# Side-chain swaps in a minibinder against a BRCT domain-containing protein

Our starting design was an 81-residue helical minibinder, modelled lying across two patches of a BRCT domain-containing protein.

The target: MEELHFVYINANGRIGVHSIQSISYSENHIQGICKNTDRIKTFRKDRILKQYDSPEQAIQECTSFLPENYSHLTKQSGPKKNTFDVCFTGFKKADKERLVDKANEQGLTVRTSVTQSLQMLCCGYNAGPSKVSAARMKGTIIIDEPGFIHFLETGEIPDE

The starting binder: GRRFARELRRILERFAINLDPDDDLDFTIDFLEENIRELRRELRRSRRGRERRRLLRLIRRFRRMIARLDFAAFMRRRRRQ

Here is the predicted structure of the unmutated complex.
Amino acid sequence: MEELHFVYINANGRIGVHSIQSISYSENHIQGICKNTDRIKTFRKDRILKQYDSPEQAIQECTSFLPENYSHLTKQSGPKKNTFDVCFTGFKKADKERLVDKANEQGLTVRTSVTQSLQMLCCGYNAGPSKVSAARMKGTIIIDEPGFIHFLETGEIPDE
Amino acid sequence: GRRFARELRRILERFAINLDPDDDLDFTIDFLEENIRELRRELRRSRRGRERRRLLRLIRRFRRMIARLDFAAFMRRRRRQ
Repeated sequence: MEELHFVYINANGRIGVHSIQSISYSENHIQGICKNTDRIKTFRKDRILKQYDSPEQAIQECTSFLPENYSHLTKQSGPKKNTFDVCFTGFKKADKERLVDKANEQGLTVRTSVTQSLQMLCCGYNAGPSKVSAARMKGTIIIDEPGFIHFLETGEIPDE
Repeated sequence: GRRFARELRRILERFAINLDPDDDLDFTIDFLEENIRELRRELRRSRRGRERRRLLRLIRRFRRMIARLDFAAFMRRRRRQ
């Protein structure tokens, strides 16, 4: 398998050298096994500043790259997803209102339909078949009330 | 099926272990979304019900990972404001 040696800038603006093998490529990323750690790592193609024939060359030239010249590649506050969308189906009115209030307390956005961007469909005992079907078709997370409450408290989603 | 999903999960867990929380959160989400787009392309080409169900399960597993990361990022942005 071929090796790749390169200088890379991460989202925090730190510039460093990487050497990887067993390389696979995708639309926007390169993945490989880091020679130093034997762990798989994935890299954005546009953050690879320069490729080299050897790790020694990369190390030699790494300090010539100034992070301020690459600020457009680093993490910035700005345009990104600002909402976390949830939809409730199959609950009695009072139960749904309580759940919606809890979602609003956490700053989540309550939707009335299963869109492509919906993060969770929270289902009660009488969940609408068309909403469940739409969620299954899109791969949307389907969760019950106890699971939703647990997620709000811990950030964990129960395994299937 | 199941072996494929387990292999992808292991790769992503290794990746997450090696990530700086702030540095790699958006990157990890981008990577997972790229994989979901590929799985959706496969789903559109799939004609067998068994294969379609397998692809949907994989998409759901990746979306579960994204939801965990997305919620963590969402809460961090709110605390900074």

The binder's first two helices met the target's strands around H29, I40 and T42. Its third helix covered a hydrophobic patch including target F84, I141, F151 and I157, beside an acidic tail.

All structures and binding effects here came from computational prediction, and none was measured. Each trial was compared with the parent sequence, meaning the best design up to that point, and a swap was carried forward only where I say so.

## Trial 1: D23E

Binder D23, in a loop, had no lasting contact with the target. With D23E, the binder was predicted to hold the target about as firmly. The longer acid reached target N10 and formed a salt bridge with R47, but binder R14 and F15 lost their contacts, perhaps cancelling the gain.

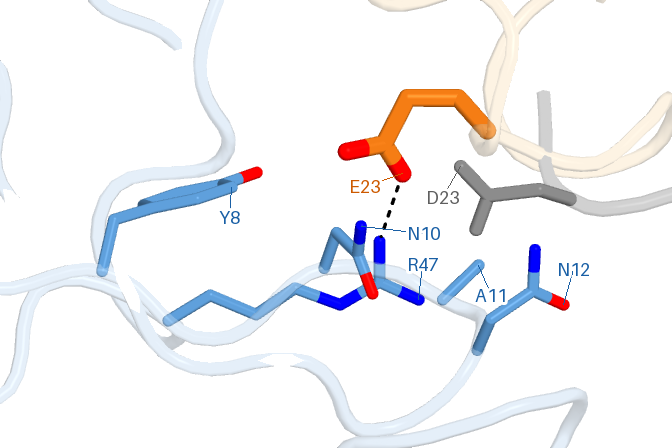
D23E near target N10 and R47, with the old side chain gray, the new one orange and target residues blue. In every panel, a dashed line is a polar contact in that particular model; the text goes by what most predictions agree on, which may be fewer bonds.

## Trial 2: E34Q+L43D

In the second helix, binder E34 hydrogen-bonded to target S26, H29 and the backbone of E27 and N28, while L43 grazed M137. E34Q+L43D loosened the predicted grip. The model could not place this variant reliably. Glutamine may have disturbed those hydrogen bonds, or aspartate may have destabilized the helix.

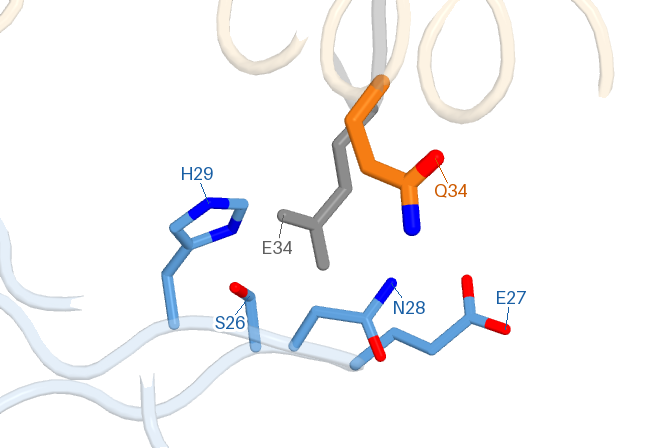
E34Q laid onto the parent's pose, near target S26, E27, N28 and H29.

## Trial 3: F15H

Binder F15, in the first helix, rested against target T42. The F15H variant was expected to be about as able to bind. Histidine found no lasting partner and neighbouring contacts fell away, while binder R78 reached target Q106. The phenyl ring apparently contributed little in this pose.

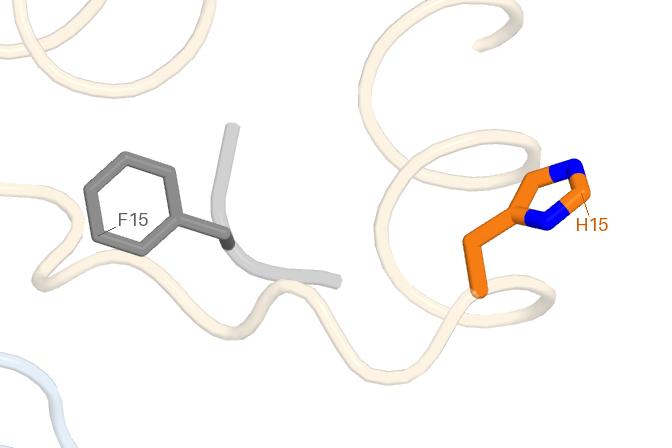
F15H, with the old binder laid onto the new pose and no target residue close enough to draw.

## Trial 4: R64A+R68H

In the third helix, binder R64 lay against target I141 and I157 and hydrogen-bonded to the backbone of I157 and P158. R68 touched I157 and formed a salt bridge with E156. Swapping in R64A+R68H gave a weaker predicted binder, with an uncertain pose. Removing long, positive side chains beside the acidic tail was a plausible cause, though neither swap was tested alone.

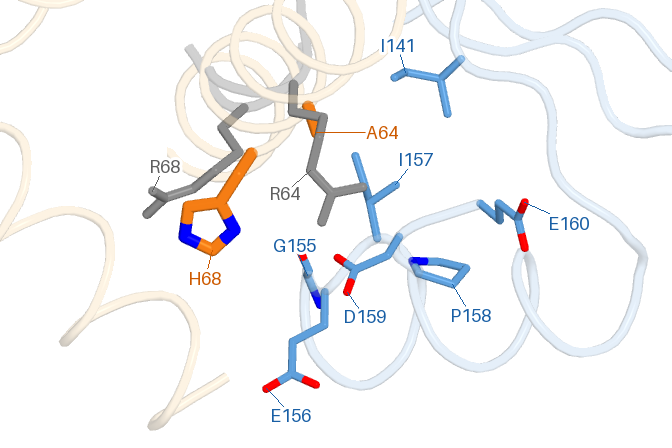
R64A+R68H near target I141, E156, I157 and P158.

## Trial 5: D23K

Here the loop's D23, which had no regular target partner, had its charge reversed. For this binder, D23K was roughly neutral for predicted binding. Lysine found no partner either, and the pose shifted, with binder R14, F15 and F27 losing contacts and D70 meeting target F84. Charge at this position seemed to matter little.

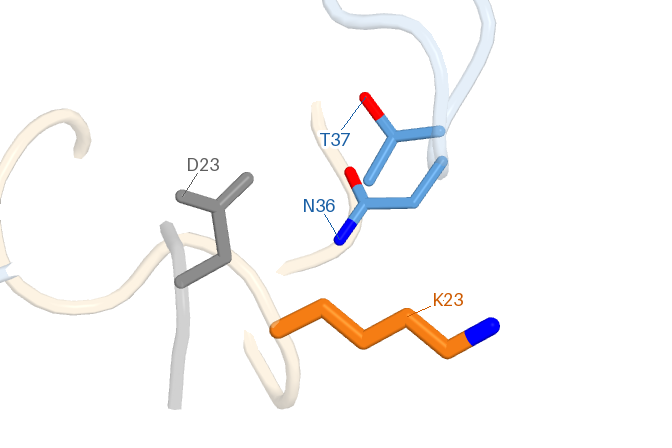
D23K near target N36 and T37, with the old binder laid onto the new pose.

## Trial 6: I59Q+R64K

Binder I59, in the third helix, brushed target K138 and G139, while R64 held I141, I157 and the tail's backbone. For I59Q+R64K, the prediction was little change in binding. Glutamine made no lasting contact, but lysine kept both isoleucine contacts and the hydrogen bond to P158. Another long, positive side chain could apparently stand in for arginine.

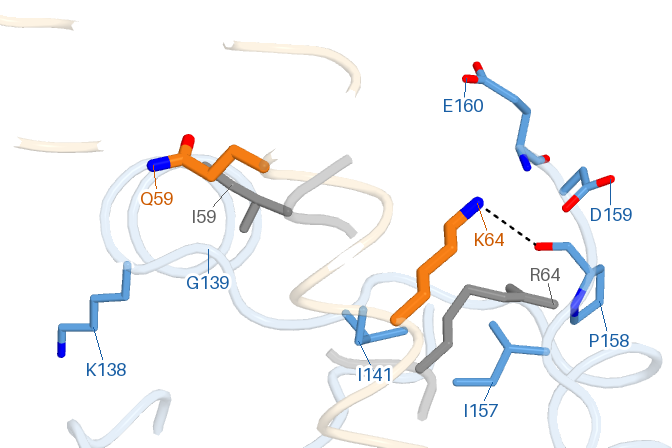
I59Q+R64K near target K138, G139, I141, I157 and P158.

## Trial 7: R63Q+A67S

On the same helix, binder R63 hydrogen-bonded to target T140 and the backbone of Q116 and L118, and A67 touched F84. With R63Q+A67S, the binder was predicted to hold the target less firmly. No dependable pose emerged. Shorter reach at 63 or added polarity at 67 could have been responsible.

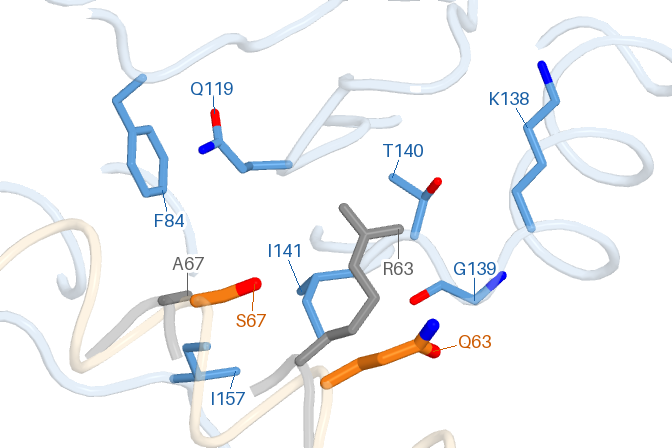
R63Q+A67S near target F84, G139, T140 and I141.

## Trial 8: A67S

Now A67, the binder's methyl group against target F84, was changed alone. A67S loosened the computed grip, again leaving the placement uncertain. Serine was therefore enough to do harm without R63Q, probably because its hydroxyl was poorly suited to such oily surroundings.

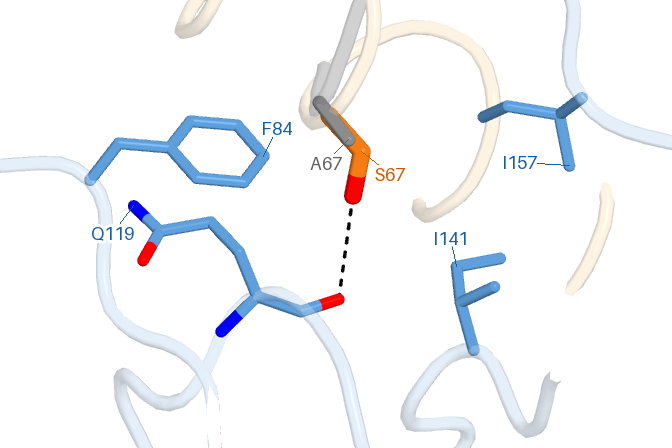
A67S near target F84, I141 and I157.

## Trial 9: F71P

Binder F71, further along the third helix, nestled among target F84, L108, F151, L152 and G155. The F71P variant was predicted to be less able to bind, and could not be positioned with confidence. Proline removed the aromatic ring and probably disrupted the helix too.

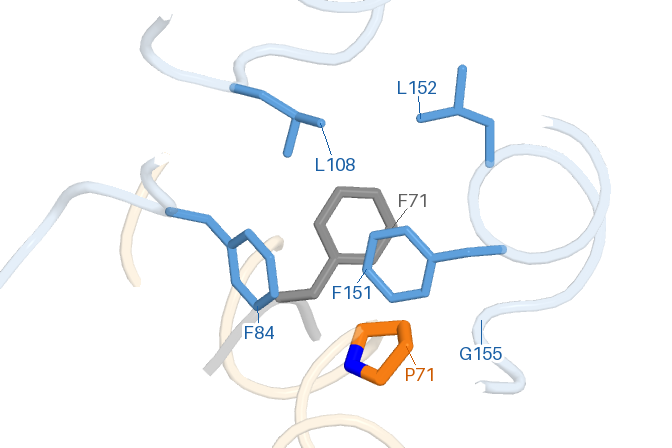
F71P near target F84, L108, F151 and L152.

## Trial 10: F71D

The same ring, in its hydrophobic pocket, was next exchanged for aspartate. Swapping in F71D left a weaker binder in the model, without a trustworthy pose. Burying a charge is costly, and together the two swaps suggested that this pocket needed nonpolar bulk.

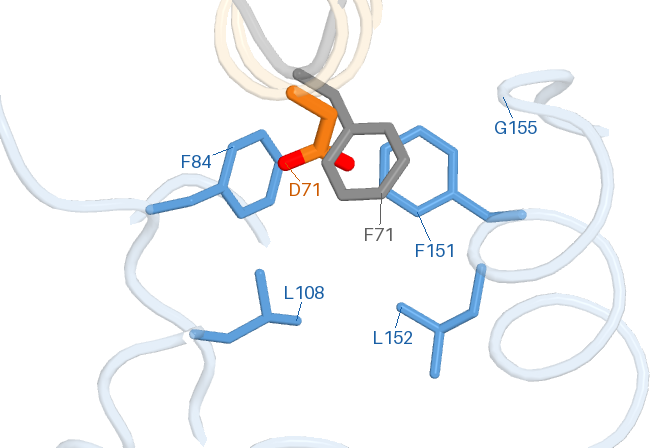
F71D laid onto the parent's pose, near target F84, L108, F151 and L152.

## Trial 11: R14E

Binder R14, in the first helix, leaned on target I40. R14E was computed to be about neutral for binding. Glutamate kept no regular contact, and binder E34 traded a hydrogen bond to target E27's backbone for one to N28. The arginine seemed dispensable in this arrangement.

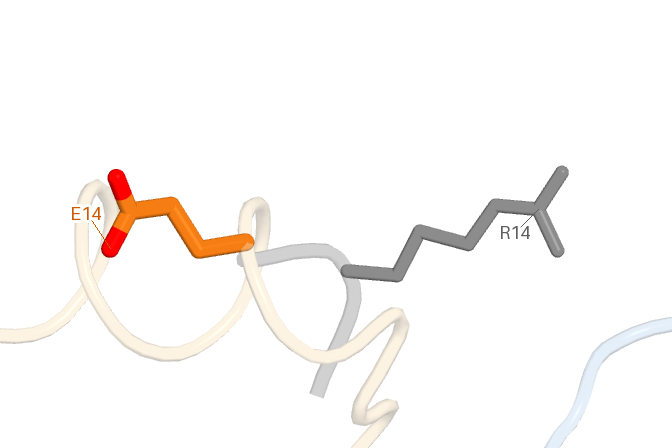
R14E, with the old binder laid onto the new pose and no target residue close enough to draw.

## Trial 12: R37K+F74P

Binder R37, in the second helix, skimmed target N28, while F74, in the third, lay over G107 and L108. The prediction for R37K+F74P was a worse binder, with no reliable placement. Losing a ring and putting proline in a helix seemed likelier causes than the conservative lysine swap, but the pair was not separated.

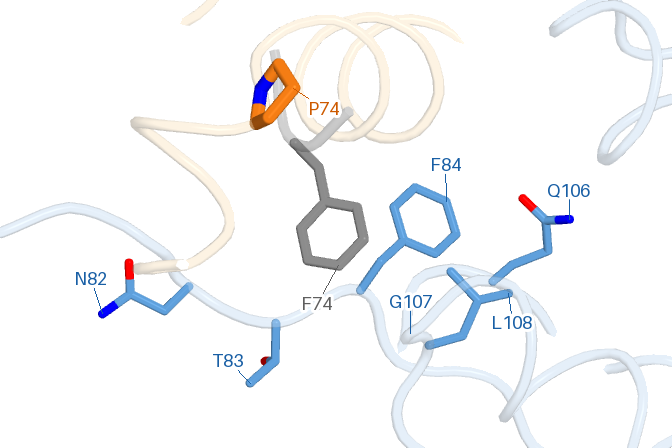
F74P laid onto the parent's pose, near target F84, G107 and L108.

## Trial 13: R77Y

Near the binder's end, R77 made only glancing contact with target N82. With R77Y, the modelled hold was about as firm. Tyrosine settled against target P79, binder R78 reached E105 and Q106, and D70 met F84. These additions, mostly at the rim, apparently counted for little.

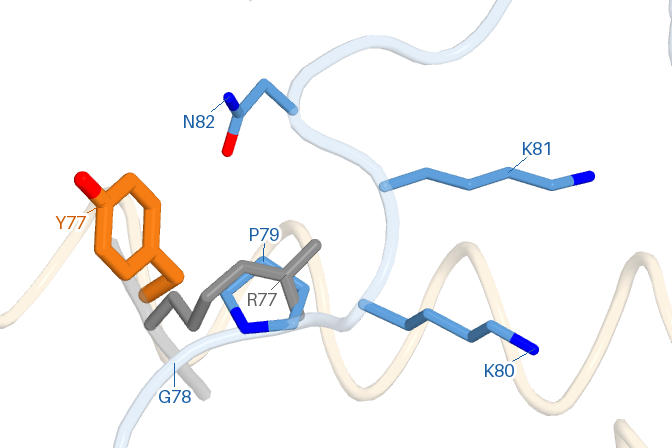
R77Y near target P79, K80, K81 and N82.

## Trial 14: E34K+R64L

This trial involved both patches, with binder E34 bonded around target S26 to H29, and R64 at I141 and the tail. E34K+R64L loosened the predicted grip and left the pose in doubt. Lysine cannot accept hydrogen bonds as glutamate does, and leucine cannot donate them as arginine does, so either loss might have mattered.

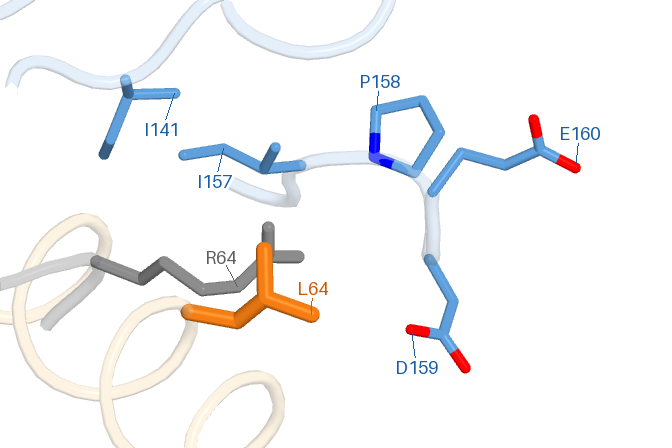
R64L near target I141, I157, P158 and E160.

## Trial 15: F27I

Binder F27, early in the second helix, lay against target R44. The F27I variant was predicted to be far better able to bind, and became the parent sequence. Isoleucine rested on target T42, and the first helix rearranged its contacts: binder I11 met S24, R14 hydrogen-bonded to S24 and the backbone of S22, and F15 left T42. The smaller, branched side chain may have let both helices seat better against the strands.

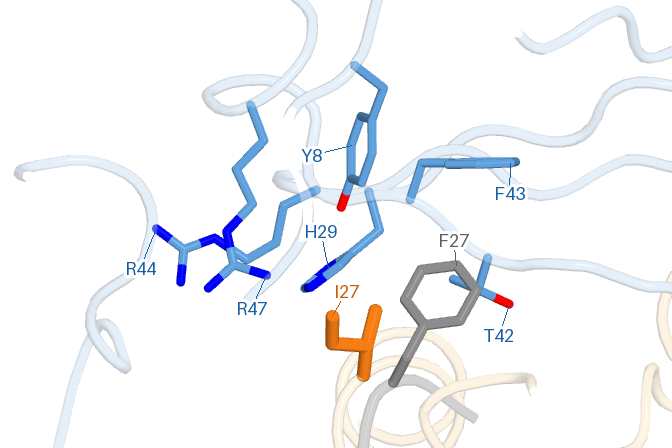
F27I near target T42, F43 and R44.

## Trial 16: A67V

In the new parent, binder A67 only lightly touched target F84, I141, F151 and I157. Swapping in A67V gave a stronger predicted binder, and the swap was carried forward. Valine fitted against F84, I141 and I157, while binder R64 gained a hydrogen bond to I157's backbone and R68 regained its salt bridge with E156. Extra nonpolar bulk probably filled spare room, consistent with polar serine having done harm here.

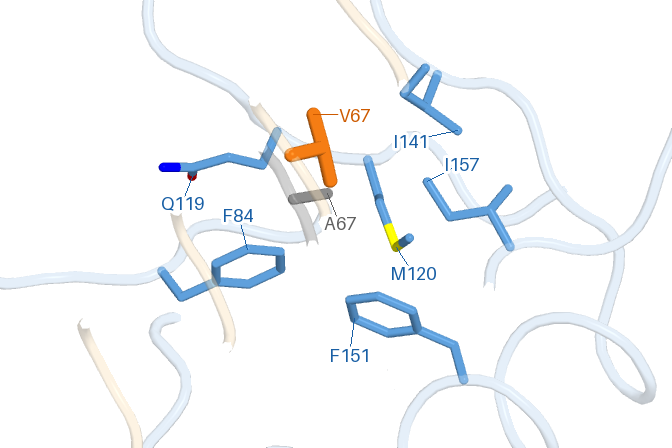
A67V near target F84, I141, F151 and I157.

## Trial 17: N18G+T28S

Binder N18, in the loop, touched target R39 and shared a backbone hydrogen bond with I40. T28, in the second helix, hydrogen-bonded to T42. For this binder, N18G+T28S helped predicted binding, and both were kept. Both hydrogen bonds survived while contacts with R39 were lost. Binder F15 met target I40, I17 met I33, and D20 bonded to T37. Glycine's flexibility may have let the loop settle, but neither swap could be credited alone.

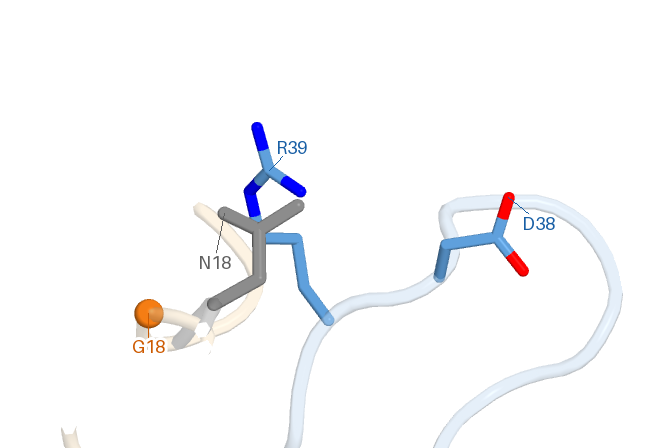
N18G near target D38 and R39.

## What the predictions favored

The best design overall carried N18G+F27I+T28S+A67V. Its predicted binding was far better than the start's, and its interface was modelled confidently.

The final binder: GRRFARELRRILERFAIGLDPDDDLDISIDFLEENIRELRRELRRSRRGRERRRLLRLIRRFRRMIVRLDFAAFMRRRRRQ

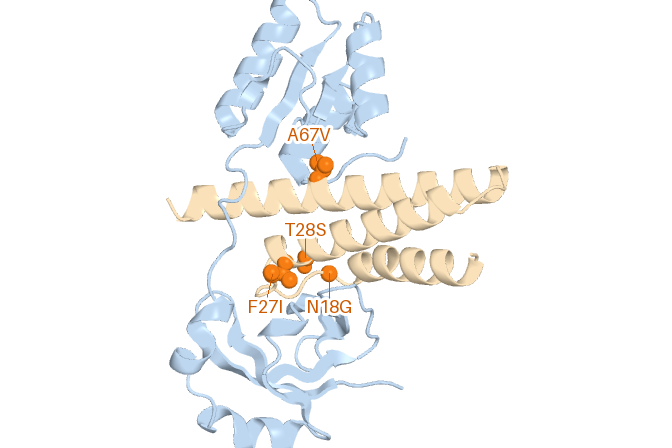
The final complex, with the target pale blue, the binder pale orange and side chains that differ from the start as orange spheres.

On the hydrophobic patch, the predictions favored nonpolar side chains on an intact helix: valine at binder 67 against target F84, I141 and I157, and phenylalanine at 71 against F84, F151 and L152. Serine at 67 and aspartate or proline at 71 were the swaps to avoid. Paired swaps suggested, less firmly, keeping binder F74 and long, positive residues at 64 and 68 beside target E156 to E160.

Along the strands, the largest predicted gain came from isoleucine in place of phenylalanine at binder 27, against target T42. The favored design also combined glycine at 18, bonded through its backbone to target I40, with serine at 28, bonded to T42. It retained glutamate at 34 for target S26 to H29, though that residue was never changed alone. Swaps at binder 14, 15, 23 and 77 made little predicted difference in the starting design, even when they added contacts.